The target is Immunity protein 42, from Bacteroidota.

Target sequence: MLIKHHDDFFVQWETVFVVNDHLNLGIFNFWIDDKAYPAAGINITLNSLFYELVSEIPMIETLKLDIGNLPIDEIDFDNYEDNNLVWINSGELFQYGFALIIGFNGNTERIFFTKDFEKTYDEIVLPKGTFLQILKDLSQHSFKKNN

Starting minibinder sequence: MKRQERVRAKARKYGEGLRRQVEEFLAEHPNERLREELGRVEEAVASDIEDADELFAPIRELSALLHALLMQ

A model of the two together, with the target as the first chain:
Amino acid sequence: MLIKHHDDFFVQWETVFVVNDHLNLGIFNFWIDDKAYPAAGINITLNSLFYELVSEIPMIETLKLDIGNLPIDEIDFDNYEDNNLVWINSGELFQYGFALIIGFNGNTERIFFTKDFEKTYDEIVLPKGTFLQILKDLSQHSFKKNN
Amino acid sequence: MKRQERVRAKARKYGEGLRRQVEEFLAEHPNERLREELGRVEEAVASDIEDADELFAPIRELSALLHALLMQ
Repeated sequence: MLIKHHDDFFVQWETVFVVNDHLNLGIFNFWIDDKAYPAAGINITLNSLFYELVSEIPMIETLKLDIGNLPIDEIDFDNYEDNNLVWINSGELFQYGFALIIGFNGNTERIFFTKDFEKTYDEIVLPKGTFLQILKDLSQHSFKKNN
Repeated sequence: MKRQERVRAKARKYGEGLRRQVEEFLAEHPNERLREELGRVEEAVASDIEDADELFAPIRELSALLHALLMQ
């Protein structure tokens, strides 16, 4: 399964096993500049992951102020709530050290990502709305109770 | 410092979620290994482990074991 609206930032997931016809266990990766994150094996509850990621849609949509072009080494990730950043959090991914933080700069979004439990962050810059479009597509899979 | 405090708080929160799931499973399916792995998570969360990967290792192992048992 592939949700791809940008060549350099997209998601891929696969259900490997279904418990009692509803609980989907499998793999999930963010693909960022041709690298998979967390690139871990099967051990993710996809239902919980989709729910947790989608729950950040309102926070992203209500983010009013930009962080501009502030250099990544000047960003205070410890106080992201007060610095116009939204932390995209799921325990399913963070147990492998992976997390994302999003902020805006005009018509772009700045996505900061870690693979080492927030010791270091890397950055990718995308057209504004790229990440939100991915999350909205995931919400179609996570919250369809008729499926 | 603040990062370390946040990381530890997340280990505690995620570990509590796993504990509830494990206890639900154990109520229906007693399992000594699952109980032992739950204990290791509780010990790690209560410890002063500074390395985040070491702190989350027992959490990942407990999650993997629970998922393996659910797949049976």

Nothing here was measured in an experiment: the structures and the effects on binding are all computational predictions.

## Step 1: H67Q

His67, on the binder's third helix, lay against the target's Leu25, Asn43 and Ile44 and hydrogen-bonded to Asn43 and Thr45. Substituting glutamine was predicted to strongly disfavor binding. Gln67 still bonded to both partners but lost Ile44, suggesting that the flat histidine ring contributed shape as well as polarity.

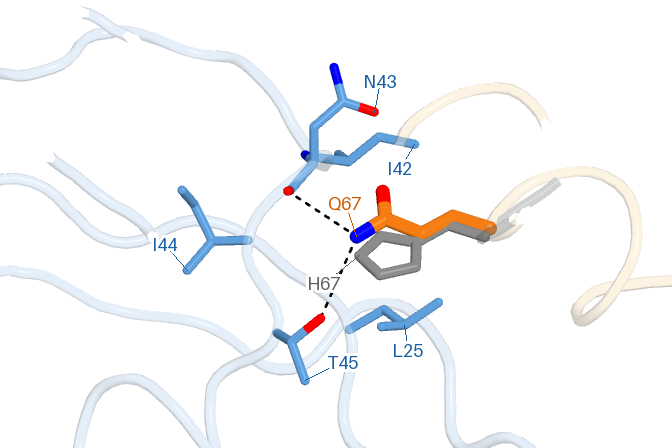
H67Q beside the target's Leu25 and Ile42 to Thr45, with the old side chain in gray, the new in orange and target residues in blue. Each close-up shows one of several predicted models, with close polar atoms joined by dashes; the text goes by what most predictions agree on, which may be fewer bonds.

## Step 2: K2H/V7I/F56M

On the binder's first helix, Lys2 met the target's Asp78 and Asn79, and Val7 touched its Phe94. Third-helix Phe56 sat against the target's Phe94, Gln95 and Phe117. This variant's predicted binding was far weaker than the starting design's. His2 lost Asp78, while Ile7 and Met56 kept the same neighbors. Methionine may suit that aromatic patch less than a ring does, but the substitutions could not be separated.

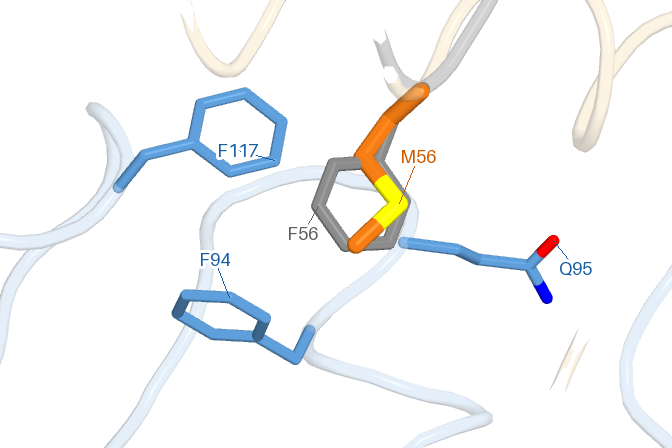
F56M with the target's Phe94, Gln95 and Phe117.

## Step 3: S63R

The binder's Ser63, on the third helix, only grazed the target's Asn43 and Gln95. The model suggested that arginine lowered affinity. Arg63 gained a hydrogen bond to the target's Thr45 and a salt bridge with Glu92, so the contacts alone did not explain the drop.

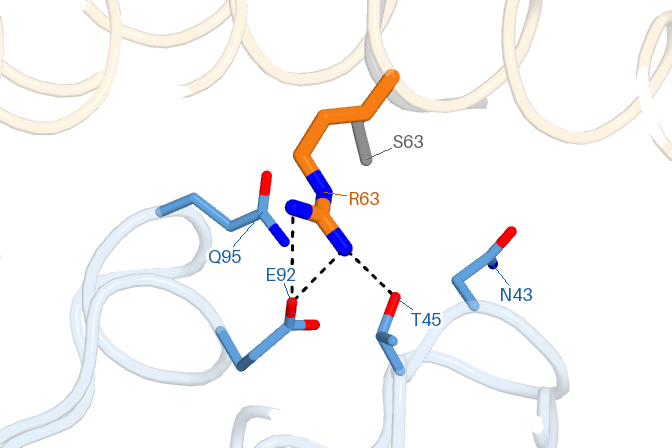
S63R with the target's Asn43, Thr45, Glu92 and Gln95.

## Step 4: G15A/G17E/S63N

Alongside Ser63, this step changed first-helix Gly15 and Gly17, neither in lasting contact with the target. The substitutions made the modelled binder stickier, and all were carried forward as the current lead. Asn63 hydrogen-bonded to the backbone of the target's Asn43. Ala15 made no contact, and Glu17 sat near the target's like-charged Glu52. Replacing flexible glycines may have steadied the helix, though no substitution could claim the gain alone.

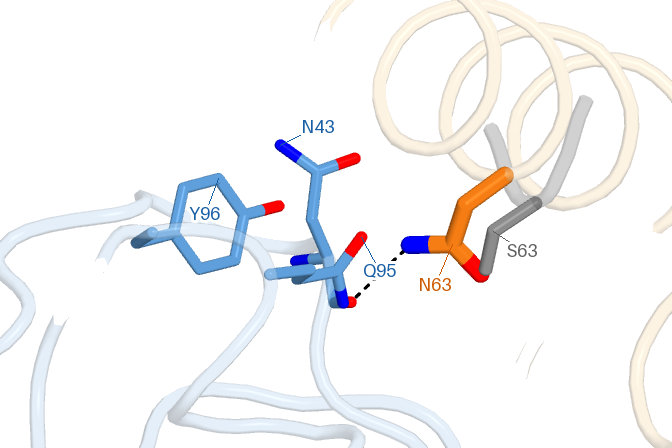
S63N with the target's Asn43, Gln95 and Tyr96.

## Step 5: V7I/I59L/R60M

The binder's Val7 touched the target's Phe94, and Ile59 brushed Gln95. Third-helix Arg60 lay along the target's Gln95 and Tyr96, bonding to the Gln95 backbone. The substitutions had a neutral predicted influence, so the current lead stayed. Met60 kept only Tyr96, suggesting that arginine's hydrogen bond was dispensable. Ile7 still met Phe94, and its tolerance here made it a less likely culprit in step 2.

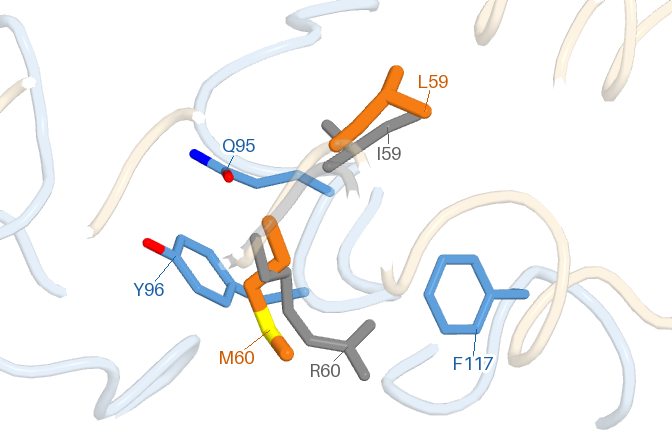
R60M and I59L with the target's Gln95, Tyr96 and Phe117.

## Step 6: K2G/R3H/I59K

The binder's Lys2 rested on the target's Asp78, Arg3 met Glu118 and bonded to the Phe117 backbone, and Ile59 skimmed Gln95. Computed binding for this variant was much weaker than the current lead's. Lys59 gained a hydrogen bond to Gln95, but Gly2 lost contact and His3 kept only Glu118. The binder's Tyr14 also lost its bonds to the target's Glu92 and Gln95. Removing positive charge beside an acidic loop plausibly contributed.

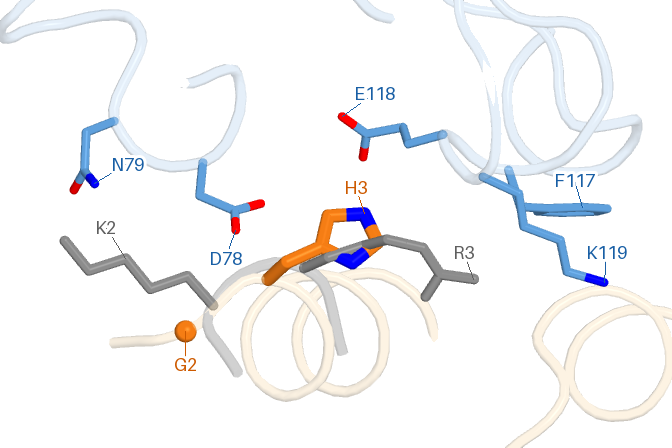
R3H and K2G with the target's Asp78, Asn79 and Phe117 to Lys119.

## Step 7: R3D/V7E/L70S

The binder's Arg3 and Val7 met the target's Phe117–Glu118 loop and Phe94, respectively. Leu70, late in the third helix, nestled against the target's Val19, Leu23 and Leu25. Modelled affinity ended up far lower. Asp3 and Glu7 brought negative charge near the target's Asp78 and Glu118, while Ser70 hardly reached the hydrophobic strands. Repulsion and lost burial were both likely costs.

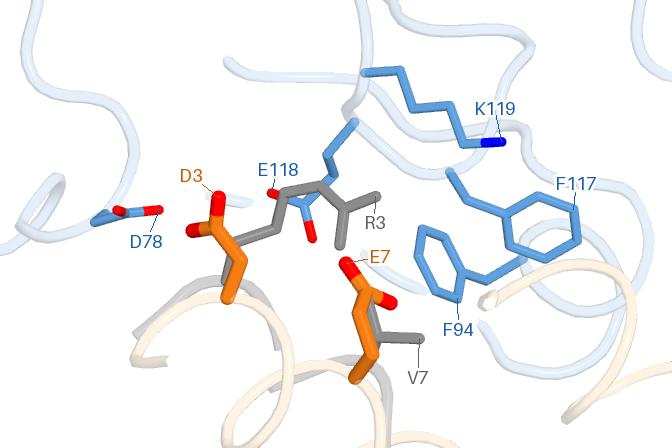
R3D and V7E with the target's Asp78, Phe94 and Phe117 to Lys119.

## Step 8: D51Y/R60L/A64Q

Asp51, in a binder loop, formed a salt bridge with the target's Lys119. Arg60 lay on the target's Gln95 and Tyr96, and Ala64 grazed Asn43. The variant was predicted to be about as sticky as the current lead and was not kept. Tyr51 lost the bridge, Leu60 kept both neighbors without the hydrogen bond, and Gln64 just brushed the target's Tyr96. Neither lost polar link appeared essential.

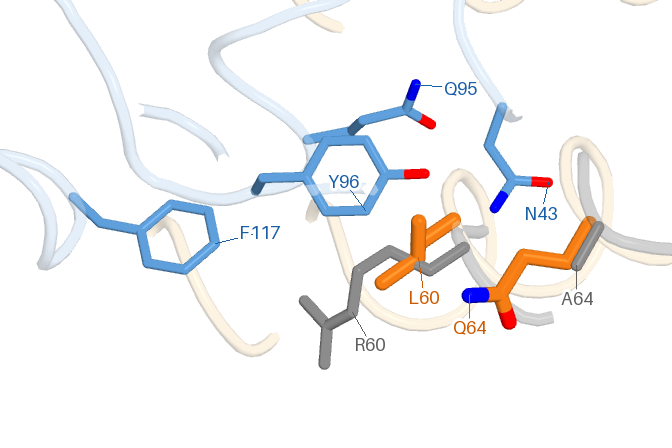
R60L and A64Q with the target's Asn43, Gln95, Tyr96 and Phe117.

## Step 9: K10L

Lys10, on the binder's first helix, touched the target's Phe94 and formed a salt bridge with Glu118. Leucine there was predicted to favor binding, and this design became the current lead. Leu10 gave up the bridge but settled against the target's Trp87, Asn89, Ser90, Gly91 and Phe94. A branched, nonpolar side chain probably filled this aromatic-lined spot more snugly.

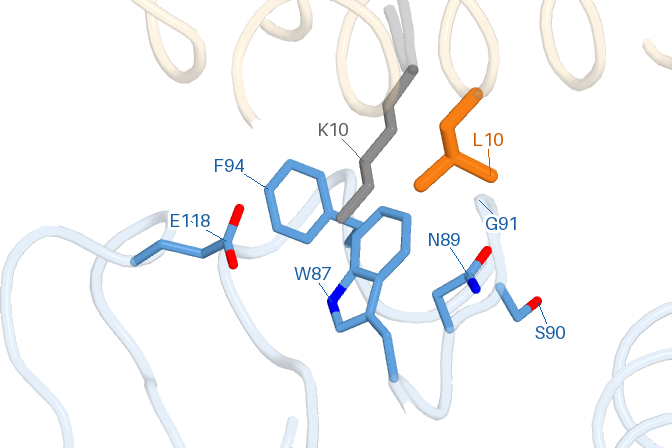
K10L with the target's Trp87, Asn89 to Gly91, Phe94 and Glu118.

## Step 10: Q21R

The binder's first-helix Gln21 made glancing contact with the target's Leu23 and Thr45. The arginine variant's computed binding was on par with the current lead's, and it was set aside. Arg21 bonded to the target's Thr45 and Ser48 and paired with Glu92. Such links may do little more than replace interactions with water.

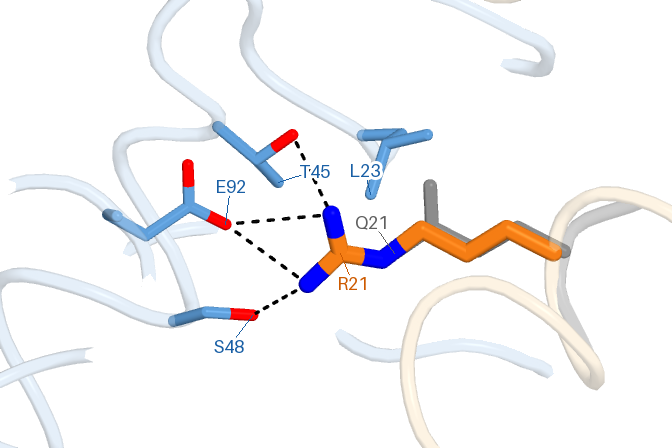
Q21R with the target's Leu23, Thr45, Ser48 and Glu92.

## Step 11: N63M

The binder's Asn63 bonded to the target's Asn43 backbone and leaned on Gln95. The model put affinity with methionine far below the current lead's. Met63 could not form that bond and only skimmed its neighbors, while the binder's Phe56 lost the target's Phe117. Together with step 3, this suggested a site suited to a short polar side chain.

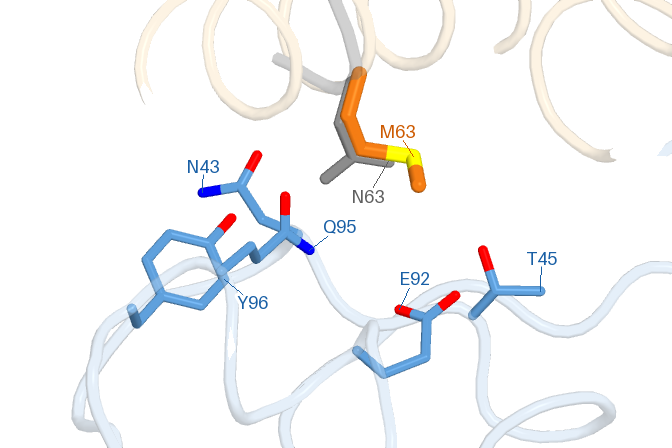
N63M with the target's Asn43, Thr45, Glu92, Gln95 and Tyr96.

## Step 12: A68R

Ala68, on the binder's third helix, had no persistent contact with the target. Arginine left the modelled binder no more or less sticky and was not adopted. Arg68 found no partner either, as would be expected outside the interface.

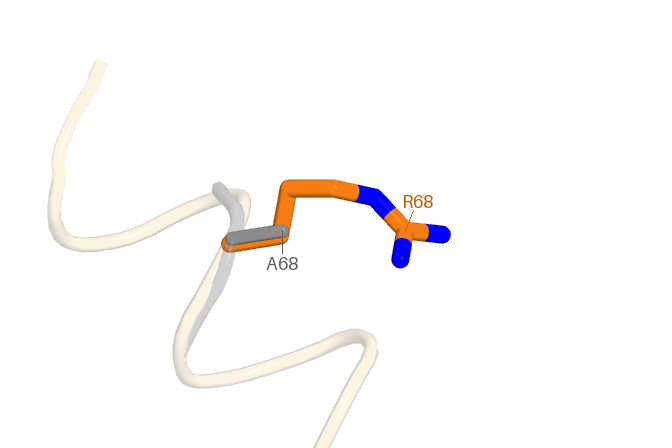
A68R, with no target residue near enough to be drawn.

## Step 13: K2Y/Y14K/R60S

The binder's Lys2 now only grazed the target's Asp78 and Asn79. First-helix Tyr14 covered the target's Gly91, Glu92 and Gln95, bonding to the latter two, and Arg60 met Gln95 and Tyr96. The computed effect was neutral, leaving the current lead in place. Tyr2 touched Asn79 and Ser60 kept both neighbors. Lys14 lost Gln95 but formed a salt bridge with Glu92, perhaps compensating for the missing ring.

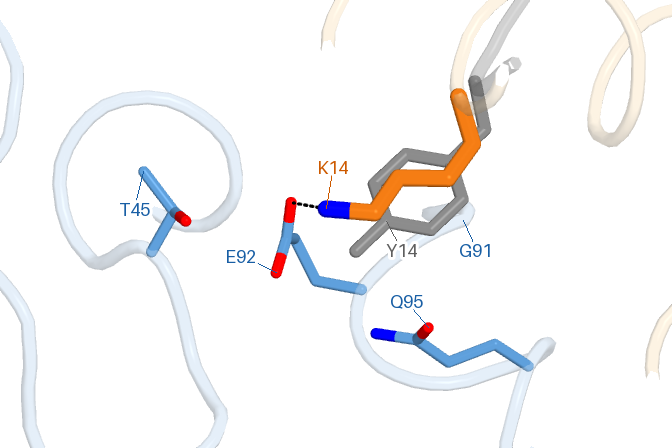
Y14K with the target's Thr45, Gly91, Glu92 and Gln95.

## Step 14: V7F/A52I/R60Q

The binder's Val7 touched the target's Phe94, third-helix Ala52 touched Phe117, and Arg60 met Gln95 and Tyr96. This variant was predicted to bind far more weakly than the current lead. All those contacts survived, and Phe7 also reached the target's Glu118, but the binder's Arg3 stopped lying against that residue. Since position 60 had tolerated varied replacements, crowding by Phe7 or Ile52 was the likelier cause.

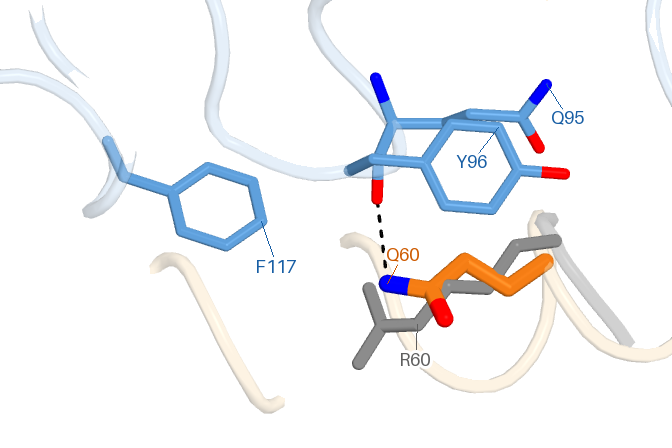
R60Q with the target's Gln95, Tyr96 and Phe117.

## Step 15: R3I/R6Y/R20H

The binder's Arg3 and Arg6 formed salt bridges with the target's Asp78 and Glu118, respectively, and Arg6 also lay against Tyr80 and Trp87. Farther along the helix, Arg20 bonded to the target's Asn147 backbone. The model suggested much lower affinity. It could not place the variant reliably, so the new contacts were unknown. Losing the arginines at the acidic patch was a plausible cause, though R20H could have contributed.

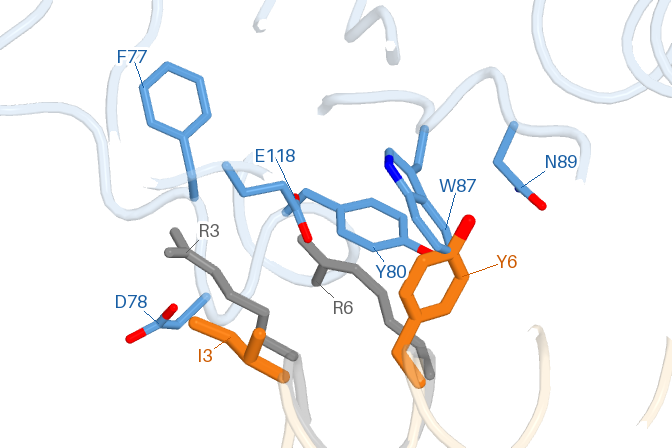
R6Y and R3I, laid onto the earlier design's pose, with the target's Phe77, Asp78, Tyr80, Trp87, Asn89 and Glu118.

## Step 16: I59L/N63R/M71N

The binder's Ile59 brushed the target's Gln95, and Asn63 bonded to the Asn43 backbone. Met71, ending the third helix, rested on the target's Phe17, Leu25 and Ile42. The substitutions made the binder less sticky in the prediction. Leu59 lost contact, and polar Asn71 kept only Phe17. Arg63 retained the backbone bond and reached the target's Thr45 and Glu92, but the binder's His67 lost Ile42 and Ile44. Arginine's bulk and reduced hydrophobic cover may both have mattered.

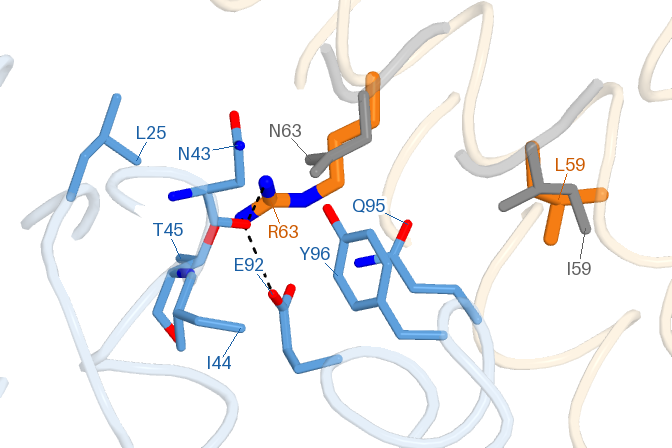
N63R and I59L with the target's Leu25, Asn43 to Thr45, Glu92, Gln95 and Tyr96.

## Step 17: E17K

The binder's Glu17 sat near the target's similarly charged Glu52. Reversing its charge had a neutral influence on predicted binding and was not carried forward. Lys17 formed a salt bridge with the target's Glu92, yet charge seemed to matter little here.

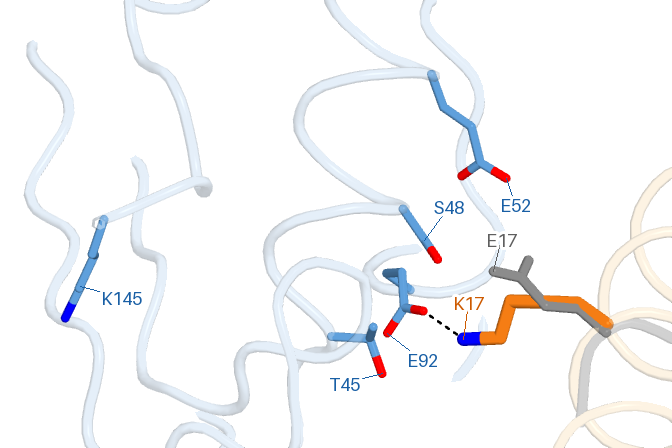
E17K with the target's Thr45, Ser48, Glu52, Glu92 and Lys145.

## Step 18: D53E

Asp53, early in the binder's third helix, lay against the target's Phe117. The glutamate variant's computed binding matched the current lead's, which was retained. The longer Glu53 kept Phe117 and paired with the target's Lys119. As in step 8, a bridge to that lysine appeared to be worth little.

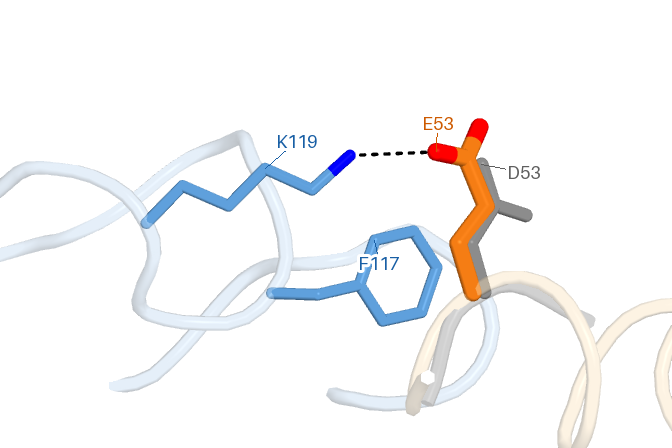
D53E with the target's Phe117 and Lys119.

## Step 19: L10K/E17K/F56Y

The binder's Leu10 sat between the target's Trp87 and Phe94, Glu17 lay near Glu52, and Phe56 met Phe94, Gln95 and Phe117. Modelled affinity stayed about where it was, and the current lead stood. Lys10 regained its bridge to the target's Glu118 but lost Trp87, Lys17 reached Ser48 and Glu92, and Tyr56 kept the same neighbors. The other substitutions may have offset the loss of leucine, though the contacts did not settle this.

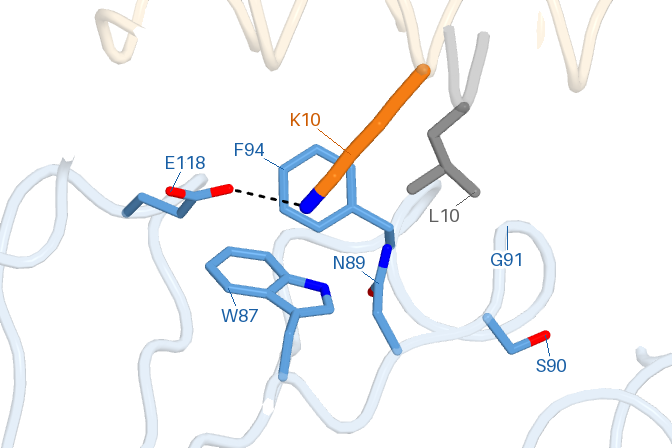
L10K with the target's Trp87, Asn89 to Gly91, Phe94 and Glu118.

## What this target wants from a binder

The best design came from step 9. It carried K10L/G15A/G17E/S63N and was predicted to bind far better than the starting design.

Final sequence: MKRQERVRALARKYAEELRRQVEEFLAEHPNERLREELGRVEEAVASDIEDADELFAPIRELNALLHALLMQ

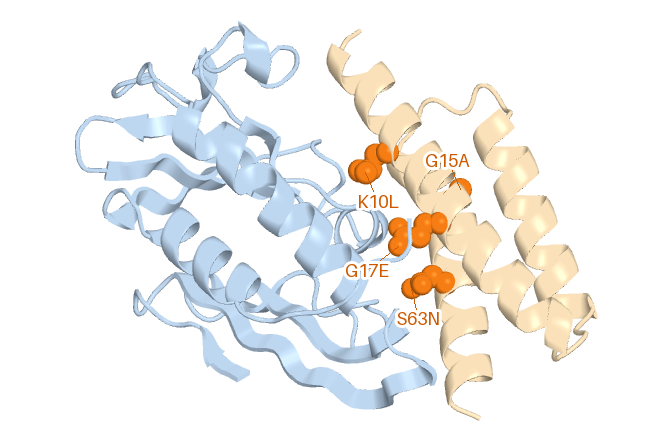
The whole final complex, with the target in pale blue, the binder in pale orange and the side chains that differ from the start as orange spheres.

On the binder's first helix, the predictions favor arginines at positions 3 and 6, facing the target's Asp78 and Glu118, although these were only replaced alongside other residues. They also favor a modest nonpolar side chain at position 7 and leucine at 10, against the target's Phe94 and Trp87. Position 14 appears to accept tyrosine or lysine facing the target's Glu92.

On the third helix, they favor asparagine at 63 and histidine at 67, engaging the target's Ile42–Thr45 loop. Combined substitutions point less firmly to a small residue at 52 and an aromatic ring at 56 beside the target's Phe117, and to hydrophobic residues at 70 and 71 over the strands around its Leu25.

The predictions argue against long side chains at binder position 63, glutamine at 67, acids at 3 or 7, extra bulk at 7 or 52, and polar residues at 70 or 71. Positions 60 and 68 look permissive, and extra salt bridges from 17, 21 or 53 brought no computed gain.